User: The target is a universal stress protein: MPIPHSTVLVALDHSENALEAARQAAALAQAMGTGLVLLHVFEGHPEELLELEQMPERFEGVVHLSDEEIAKAAERGSRKLFARIRQALPDFAGPVEEVWLTGQPADALLAYCRAHPDSLLVVGRRGQSRLRSLLLGSVSEALVRQADCPVLVISPS
The starting design is an 83-residue minibinder: MSEKQKETLEKAVEALPKVKAPSIIVLPNYDKDGKKRHVAEEADSGEEAAEILKTYLDVDPDVDEEDLEERLYEAARRRRRRR

Predicted complex (target, then binder):
């Protein structure tokens, strides 16, 4: 029997909404009897590297990170994020896969959806406004227009 | 729509009433020229979300795009009339 292809994907960032998005995605995956994929897109800005690793960087001048150093920092930072998220999902019994991507968030997520068109993607609204009619964040807006898989947008309420 | 995509949505139809509703459901659609025309519908409950998906699954690919949007809108609102 082939491995089931139906999988719930959830796009995570460092916002407070990430935890709620992960909980809702996990509940859906549990009810569907599928796996869950935790996705995080690392943009690679220096401030992001420091924040993701949660360690002080000393700058005694101009510090340049190699592509290899950036990739290692992204992996460590994404691992910390995934660990924090998984601690919030103790009741999810299905398989969990952790996938980190690099680049522009919308582009990376669109490419991932294109490669996995039989998946169902969960994203949070960007959390920009308390108005319910306010538009989606830039990532969610791009997904609404271009994704090759269904997208579920959740609101923090 | 591929069979794998259909299977995924069918599982979601069964599951959505059991969980907290998404606020918006976005579904891929293509017009008669092959251009992407996505449909977005608001849902207030898992049951509304399931009805939206169920309606989307039942629609013939040849159905007029405006008729599809109307059907999904009506499916989302069906339960609100029963208060």
């Amino acid at each position: 029997m082939p491995i089931p292809h139906s999988t719930v994907l959830v796009a995570l960032d460092h916002s407070e909404n990430a935890l709620e998005a992960a909980r809702q995605a996990a509940a859906l995956a549990q009810a569907m009897g599928t796996g869950l994929v935790l996705l995080h897109v690392f943009e690679g800005h220096p401030e992001e590297l420091l924040e993701l690793e949660q360690m002080p960087e000393r700058f005694e001048g101009v510090v340049h990170l190699s592509d290899e150093e950036i990739a290692k920092a992204a992996e460590r930072g994404s691992r910390k994020l995934f660990a924090r998220i998984r601690q919030a999902l103790p009741d999810f019994a299905g398989p969990v896969e952790e996938v980190w991507l690099t680049g522009q968030p919308a582009d990376a997520l669109l490419a991932y959806c294109r490669a996995h068109p039989d998946s169902l993607l969960v994203v949070g609204r960007r959390g920009q406004s308390r108005l319910r009619s306010l538009l989606l964040g830039s990532v969610s807006e791009a997904l609404v227009r271009q994704a090759d898989c269904p997208v579920l947008v959740i609101s923090p309420s | 729509m591929s069979e794998k995509q259909k299977e995924t949505l069918e599982k979601a139809v069964e599951a959505l009433p059991k969980v907290k509703a998404p606020s918006i459901i976005v579904l891929p659609n293509y017009d008669k020229d092959g251009k992407k025309r996505h449909v977005a519908e608001e849902a207030d409950s898992g049951e509304e979300a399931a009805e939206i998906l169920k309606t989307y699954l039942d629609v013939d690919p040849d159905v007029d795009e405006e008729d599809l949007e109307e059907r999904l809108y009506e499916a989302a609102r069906r339960r609100r009339r029963r208060r």
Where do they meet?

Advisor: All structures and binding outcomes here are computed predictions, not measurements. The binder's first strand pairs with the target strand at Val151 and Val153. Its first helix lies across target Leu28, Ala31 and Met32 and reaches Ser6 and Asp118, while a binder loop meets target Val144 to Asp148. Each mutant is made from, and compared with, the best design so far, called the template.

User: What does p.Glu7Asp/p.Val19Arg do, in the first helix and the following loop?

Advisor: Predicted binding is weaker. Binder Glu7 only grazes target Ser6, whereas Val19 rests against target Ala27 and Leu28. Neither replacement finds a lasting partner, and the binder shifts. Losing the nonpolar valine contact may matter, but the two changes are not separated.

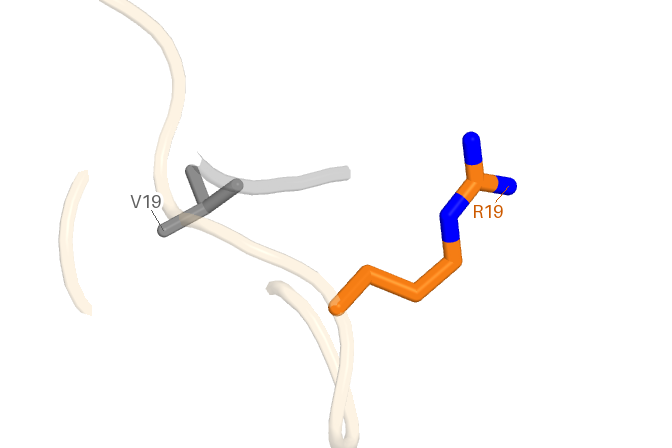
Binder p.Val19Arg, with the old binder overlaid on the new pose, the old side chain gray and the new orange; target residues, blue in close-ups, are too distant to appear. In every panel, a dashed line is a polar contact in that particular model; the text follows the consensus of the predictions, so the two can differ.

User: And p.Val19Ala/p.Lys20Arg, both in that loop?

Advisor: Predicted binding is essentially unchanged. Binder Ala19 keeps only a trace of contact with target Leu28. Arg20, positive like lysine, preserves the salt bridge to target Glu20 and the contact with Gln24. Valine's full bulk therefore seems dispensable.

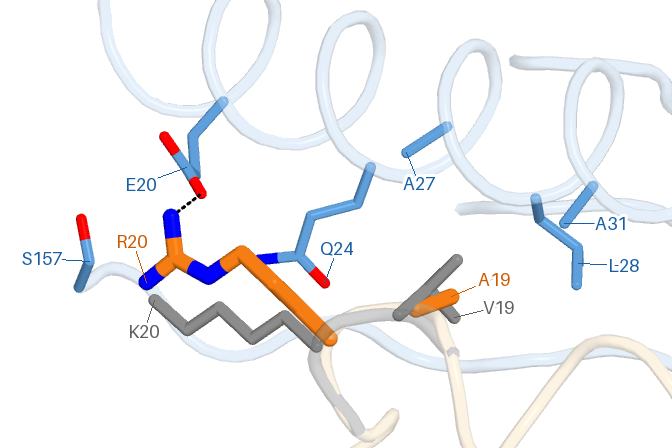
Binder p.Val19Ala/p.Lys20Arg with target Glu20, Gln24, Ala27 and Leu28.

User: What about p.Ser23Ala, in the first strand?

Advisor: It is predicted to boost binding, and this mutant becomes the template. Binder Ser23 hydrogen-bonds to target Val153 and Ser155; Ala23 instead sits against target Leu152 and Ile154. A methyl group probably suits these hydrophobic neighbours better than a hydroxyl does. The gain comes even though binder Lys20 loses its salt bridge.

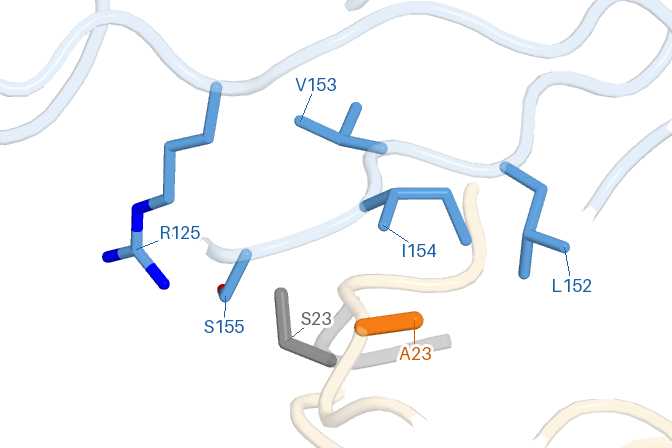
Binder p.Ser23Ala with target Leu152, Val153, Ile154 and Ser155.

User: How does p.Pro28Gln fare, just beyond that strand?

Advisor: The model finds it about as likely to bind, so proline stays. Binder Pro28 leans on target Pro150, while Gln28 hydrogen-bonds to the backbone of target Ala147 and Cys149. Contacts with target Gln24 and Ala31 lapse elsewhere, perhaps offsetting the new bonds.

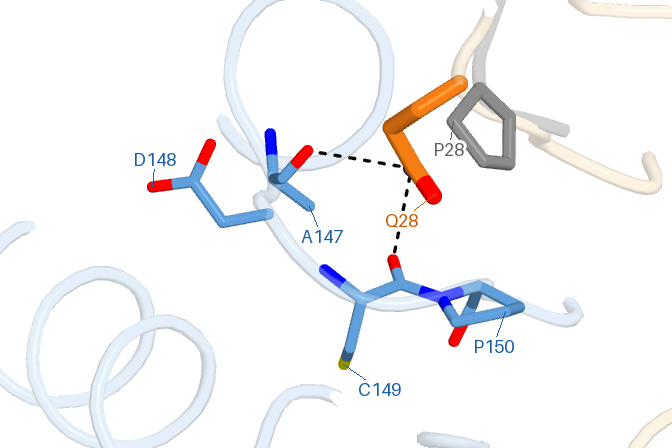
Binder p.Pro28Gln with target Ala147, Asp148, Cys149 and Pro150.

User: What happens with p.Lys11Asp/p.Leu16Lys, in the first helix?

Advisor: This mutant is far less likely to bind, by the model. In the template, binder Lys11 lies against target Met32, and Leu16 against target Leu28 and Leu152. The mutant cannot be placed reliably, so its contacts are unknown. Aspartate lacks lysine's long carbon chain, and Lys16 would bring charge into a hydrophobic patch; either could be responsible.

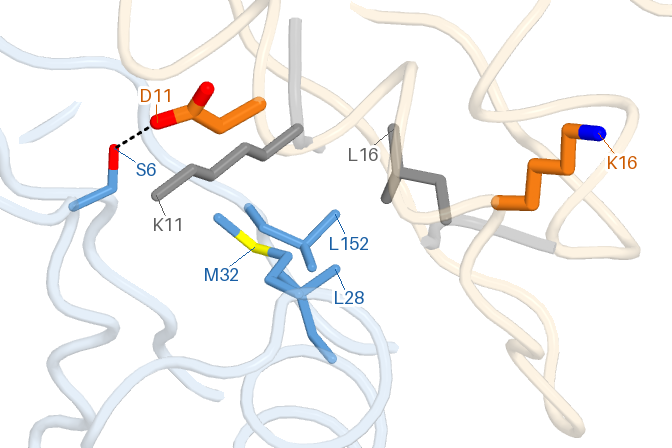
Binder p.Lys11Asp/p.Leu16Lys with target Ser6, Leu28, Met32 and Leu152.

User: And p.Ala21Met/p.Leu27Ala, before and within the first strand?

Advisor: The modelled interface deteriorates sharply. Binder Met21 keeps alanine's contact with target Gln24 and adds Ile154, while residue 27 only brushes target Pro150 in either form. Binder Leu16 loses target Leu152. Methionine may crowd the loop, or leucine may support the binder's fold, but the contacts do not readily explain so large a drop.

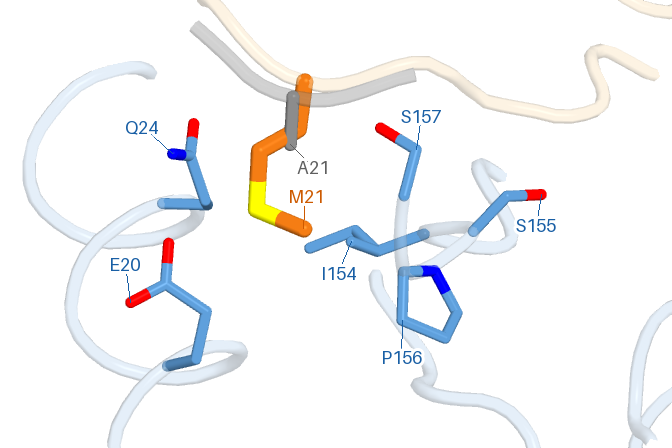
Binder p.Ala21Met with target Gln24, Ile154 and Ser155.

User: What comes of p.Ala15Phe/p.Lys18Gln, late in the first helix?

Advisor: Predicted binding is much weaker. Binder Phe15 meets target Ala31 and Met32, as alanine does, and Gln18 retains little of lysine's contact with target Ala31. Binder Leu16 and Val19 both lose target Leu28, suggesting that the bulky ring props the helix away from the surface.

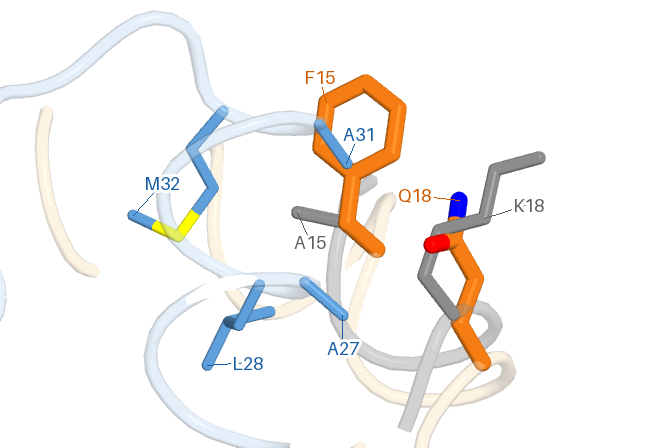
Binder p.Ala15Phe/p.Lys18Gln with target Ala27, Leu28, Ala31 and Met32.

User: How about p.Ala15Met/p.Ile25Val, in that helix and the first strand?

Advisor: Predicted binding is greatly reduced. Binder Met15 still touches target Ala31 and Met32, and residue 25 skims target Val151 and Leu152 before and after. However, binder Leu16 loses target Leu152, and binder Ala23 loses target Ile154. Both mutants that enlarge residue 15 fare badly, hinting at a tight space, although neither isolates that change.

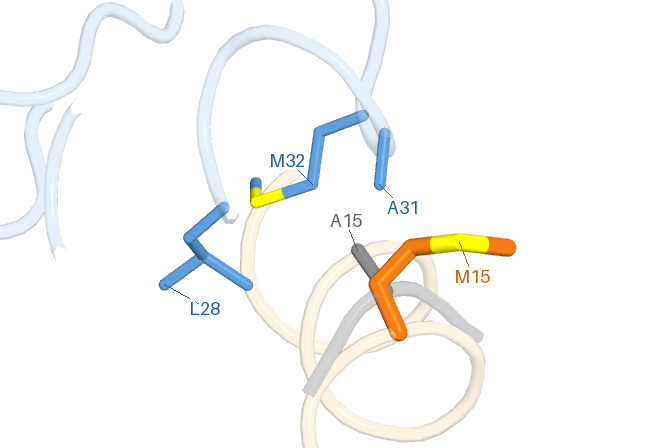
Binder p.Ala15Met with target Leu28, Ala31 and Met32.

User: And p.Glu66Asp, in the third helix?

Advisor: Predicted binding stays level. Neither side chain has a steady partner on the target, and the negative charge is kept. The template remains the p.Ser23Ala mutant.

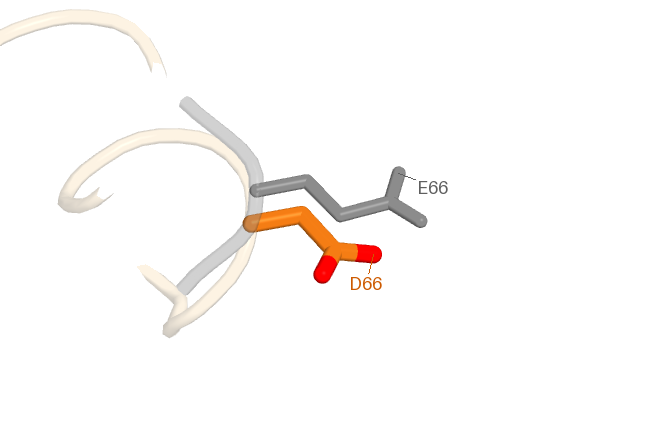
Binder p.Glu66Asp, with no target residue near enough to draw.

User: What does p.Gln5Arg/p.His38Asn do, in the first helix and the loop after the first strand?

Advisor: Predicted binding is stronger, and both changes join Ala23 in the template. Binder Arg5 keeps glutamine's hydrogen bond to the target Pro117 backbone and reaches that of Asp148 too. Binder His38 bonds to the backbone of target Arg145 and Ala147, whereas Asn38 bonds to that of Val144 and Ala147. Nearby, binder Lys36 gains a bond to target Gln146. The compact amide may fit this target helix end better, though this mutant alone cannot apportion the credit.

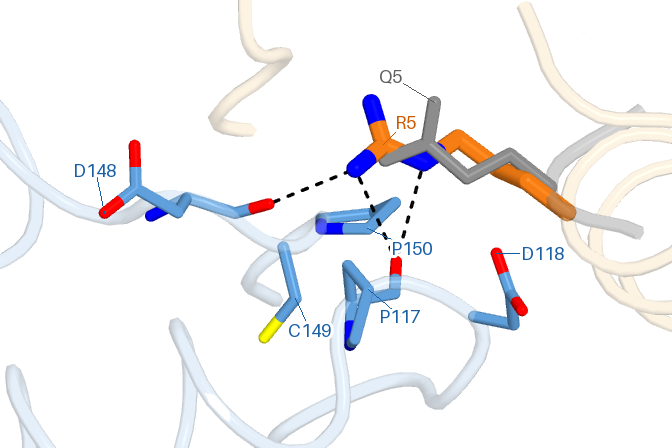
Binder p.Gln5Arg with target Pro117, Asp118, Asp148 and Pro150.

User: What about p.Thr8Leu, in the first helix?

Advisor: It makes little difference to predicted binding. Binder Thr8 hydrogen-bonds to target Ser6 and the Asp118 backbone. Leucine cannot, but it nestles among target Ser6, Thr7, Met32, Ser119 and Leu120. Broader packing seems to compensate for the lost bonds. The template keeps threonine.

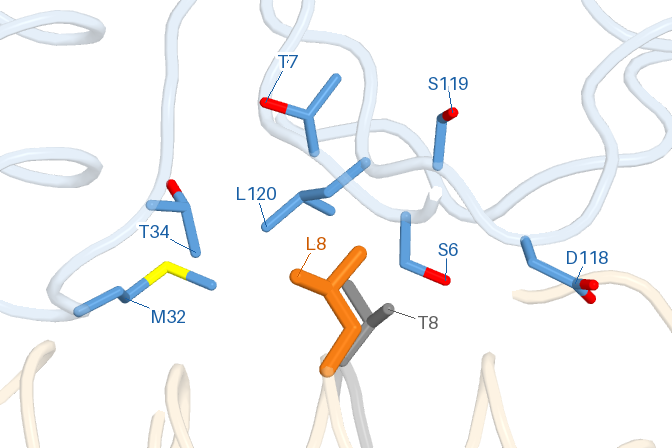
Binder p.Thr8Leu with target Ser6, Met32, Asp118 and Leu120.

User: And p.Thr8Leu/p.Val26Ile, adding a change in the first strand?

Advisor: Again, predicted binding is about the same. Binder Leu8 makes the same trade. Ile26 retains valine's backbone pairing with target Val151 and its packing against Val144, and extends to target Leu143 and Val153, without evident benefit.

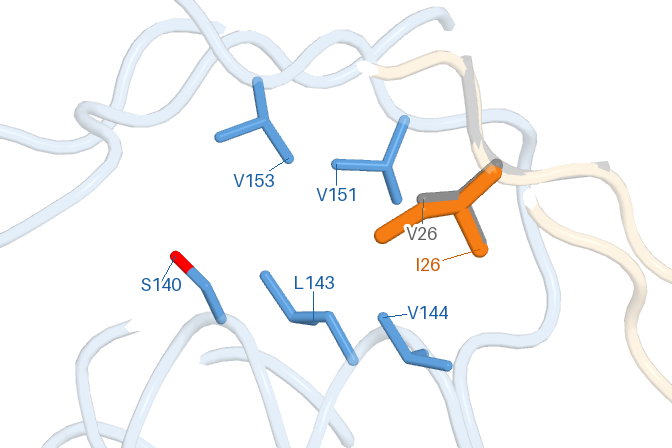
Binder p.Val26Ile with target Leu143, Val144, Val151 and Val153.

User: How does p.Val26Ile fare alone?

Advisor: The modelled interface is comparable to the template's. The larger side chain adds target Leu143 to valine's contacts, while binder Glu42 loses its salt bridge to target Arg125. This hydrophobic patch appears to accept either branched residue, and valine stays.

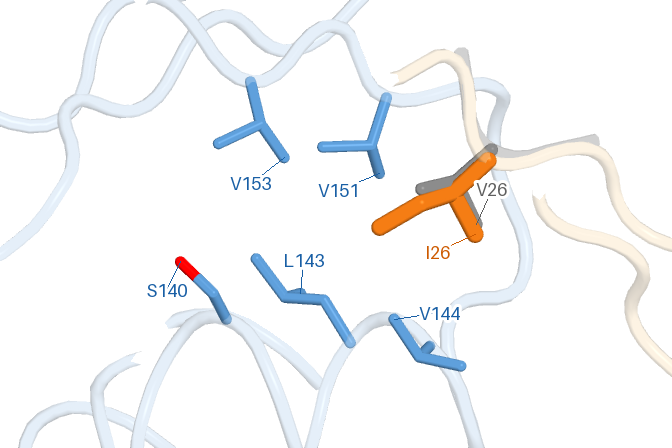
Binder p.Val26Ile with target Ser140, Leu143, Val144 and Val151.

User: What follows from p.Ser2Ile/p.Ala21Leu, at the N-terminus and before the first strand?

Advisor: The pair is predicted to diminish binding. Binder Ser2 hydrogen-bonds to target Asp118, but Ile2 has no stable contact. Leu21 presses on target Gln24 and Ile154, which alanine hardly reaches in this template, and binder Pro22 loses its backbone bond to target Ser155. As with Met21, bulk may displace the loop, though the lost serine bond could also contribute.

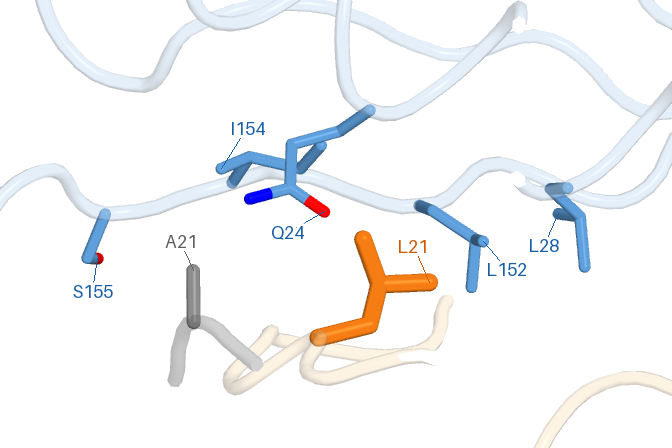
Binder p.Ala21Leu with target Gln24, Ile154 and Ser155.

User: And p.Arg5Gln, restoring the starting residue in the first helix?

Advisor: Predicted binding is roughly unchanged, so the template keeps arginine. Binder Gln5 holds the bond to the target Pro117 backbone but lacks arginine's bond to target Asp148. Since Asn38 is still present, it probably accounts for most of the earlier joint gain.

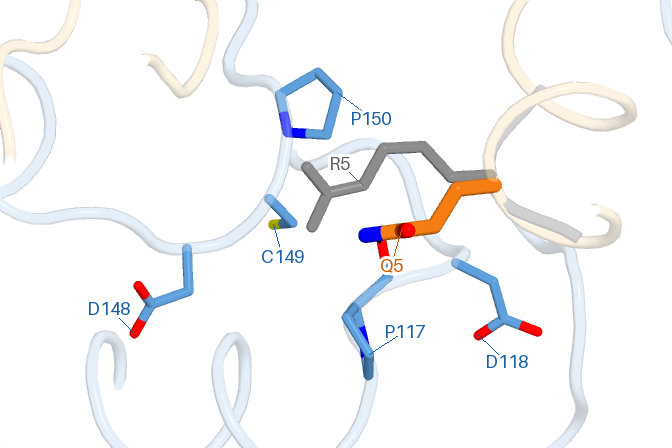
Binder p.Arg5Gln with target Pro117, Asp118 and Asp148.

User: What about p.Lys4Arg/p.Val26Ile, in the first helix and strand?

Advisor: By the model, this mutant is about as likely to bind as the template. Binder Arg4 lies against target Asp118 as lysine does, keeping a positive charge beside the acid. Ile26 again adds target Leu143. Neither change is carried forward.

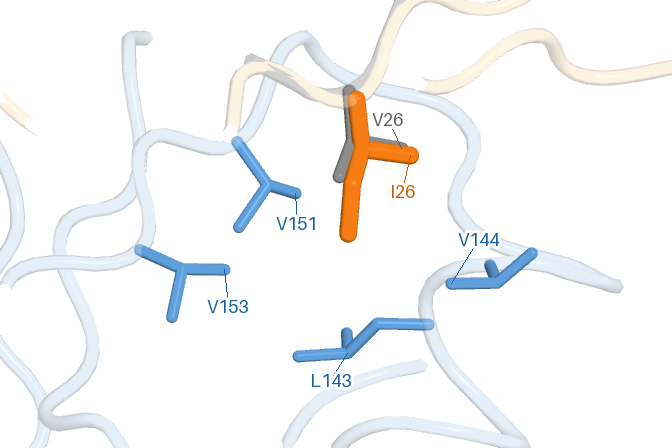
Binder p.Val26Ile with target Leu143, Val144, Val151 and Val153.

User: What does p.Val19Thr do, in the loop after the first helix?

Advisor: Predicted binding holds steady. Binder Val19 touches target Leu28, while the similarly shaped but more polar threonine touches target Ala27. Binder Lys20 regains its salt bridge to target Glu20, but binder Leu16 and Ala23 lose target Leu152, possibly an even exchange.

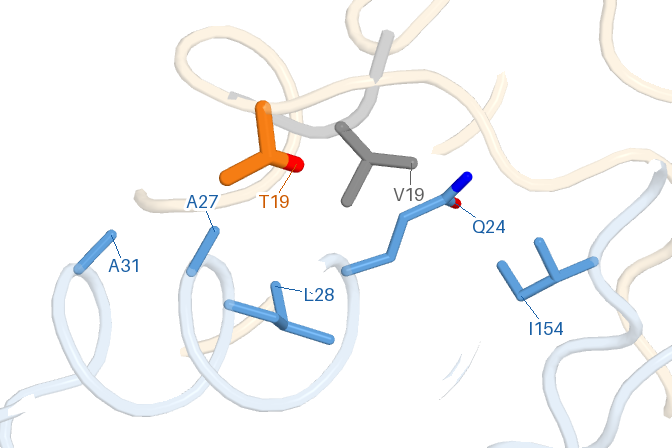
Binder p.Val19Thr with target Gln24, Ala27 and Leu28.

User: And p.Ser2His, at the N-terminus?

Advisor: It leaves predicted binding much as it is. Histidine, like serine, can donate a hydrogen bond, and it preserves the one to target Asp118. The template keeps serine.

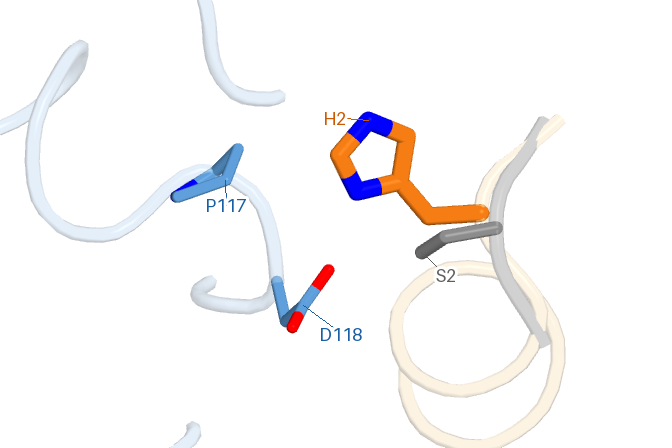
Binder p.Ser2His with target Pro117 and Asp118.

User: Which design is best overall?

Advisor: The p.Gln5Arg/p.Ser23Ala/p.His38Asn mutant, whose predicted binding is improved over the start and whose interface is modelled with confidence.
Its sequence is: MSEKRKETLEKAVEALPKVKAPAIIVLPNYDKDGKKRNVAEEADSGEEAAEILKTYLDVDPDVDEEDLEERLYEAARRRRRRR

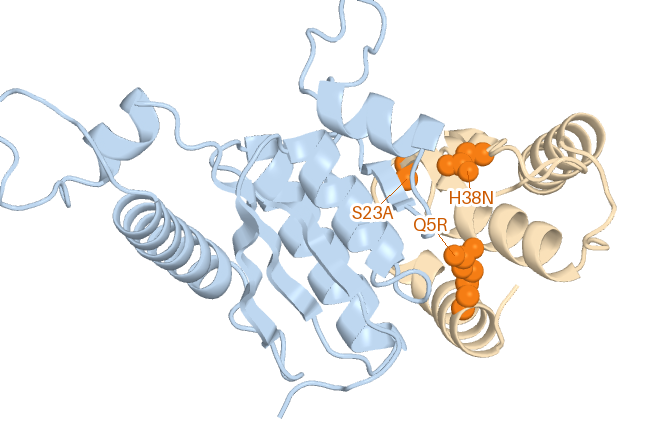
The whole complex, with the target pale blue, the binder pale orange and the side chains of p.Gln5Arg/p.Ser23Ala/p.His38Asn as orange spheres.

User: What does this target want from a binder?

Advisor: The predictions favor backbone pairing of binder Pro22, Ile24 and Val26 with target Ser155, Val153 and Val151. Along that stretch, they prefer alanine to serine at binder position 23 and accept valine or isoleucine at 26. On the binder helix, they favor nonpolar surface from Lys11, Ala12, Ala15 and Leu16 against target Leu28, Ala31, Met32 and Leu152.

Around this core, they favor polar partners: binder Asn38 for the backbone of target Val144 and Ala147, binder Tyr30 and Lys36 for target Asp148, and a hydrogen-bond donor at binder position 2 for target Asp118. Binder position 5 takes glutamine or arginine, position 8 threonine or leucine, and position 19 valine, alanine or threonine.

They argue against bulk at binder positions 15 and 21, aspartate at 11 together with lysine at 16, and arginine at 19, although each warning rests on paired changes. Added contacts do not reliably strengthen predicted binding, so a larger side chain is best avoided where it displaces its neighbours from the target.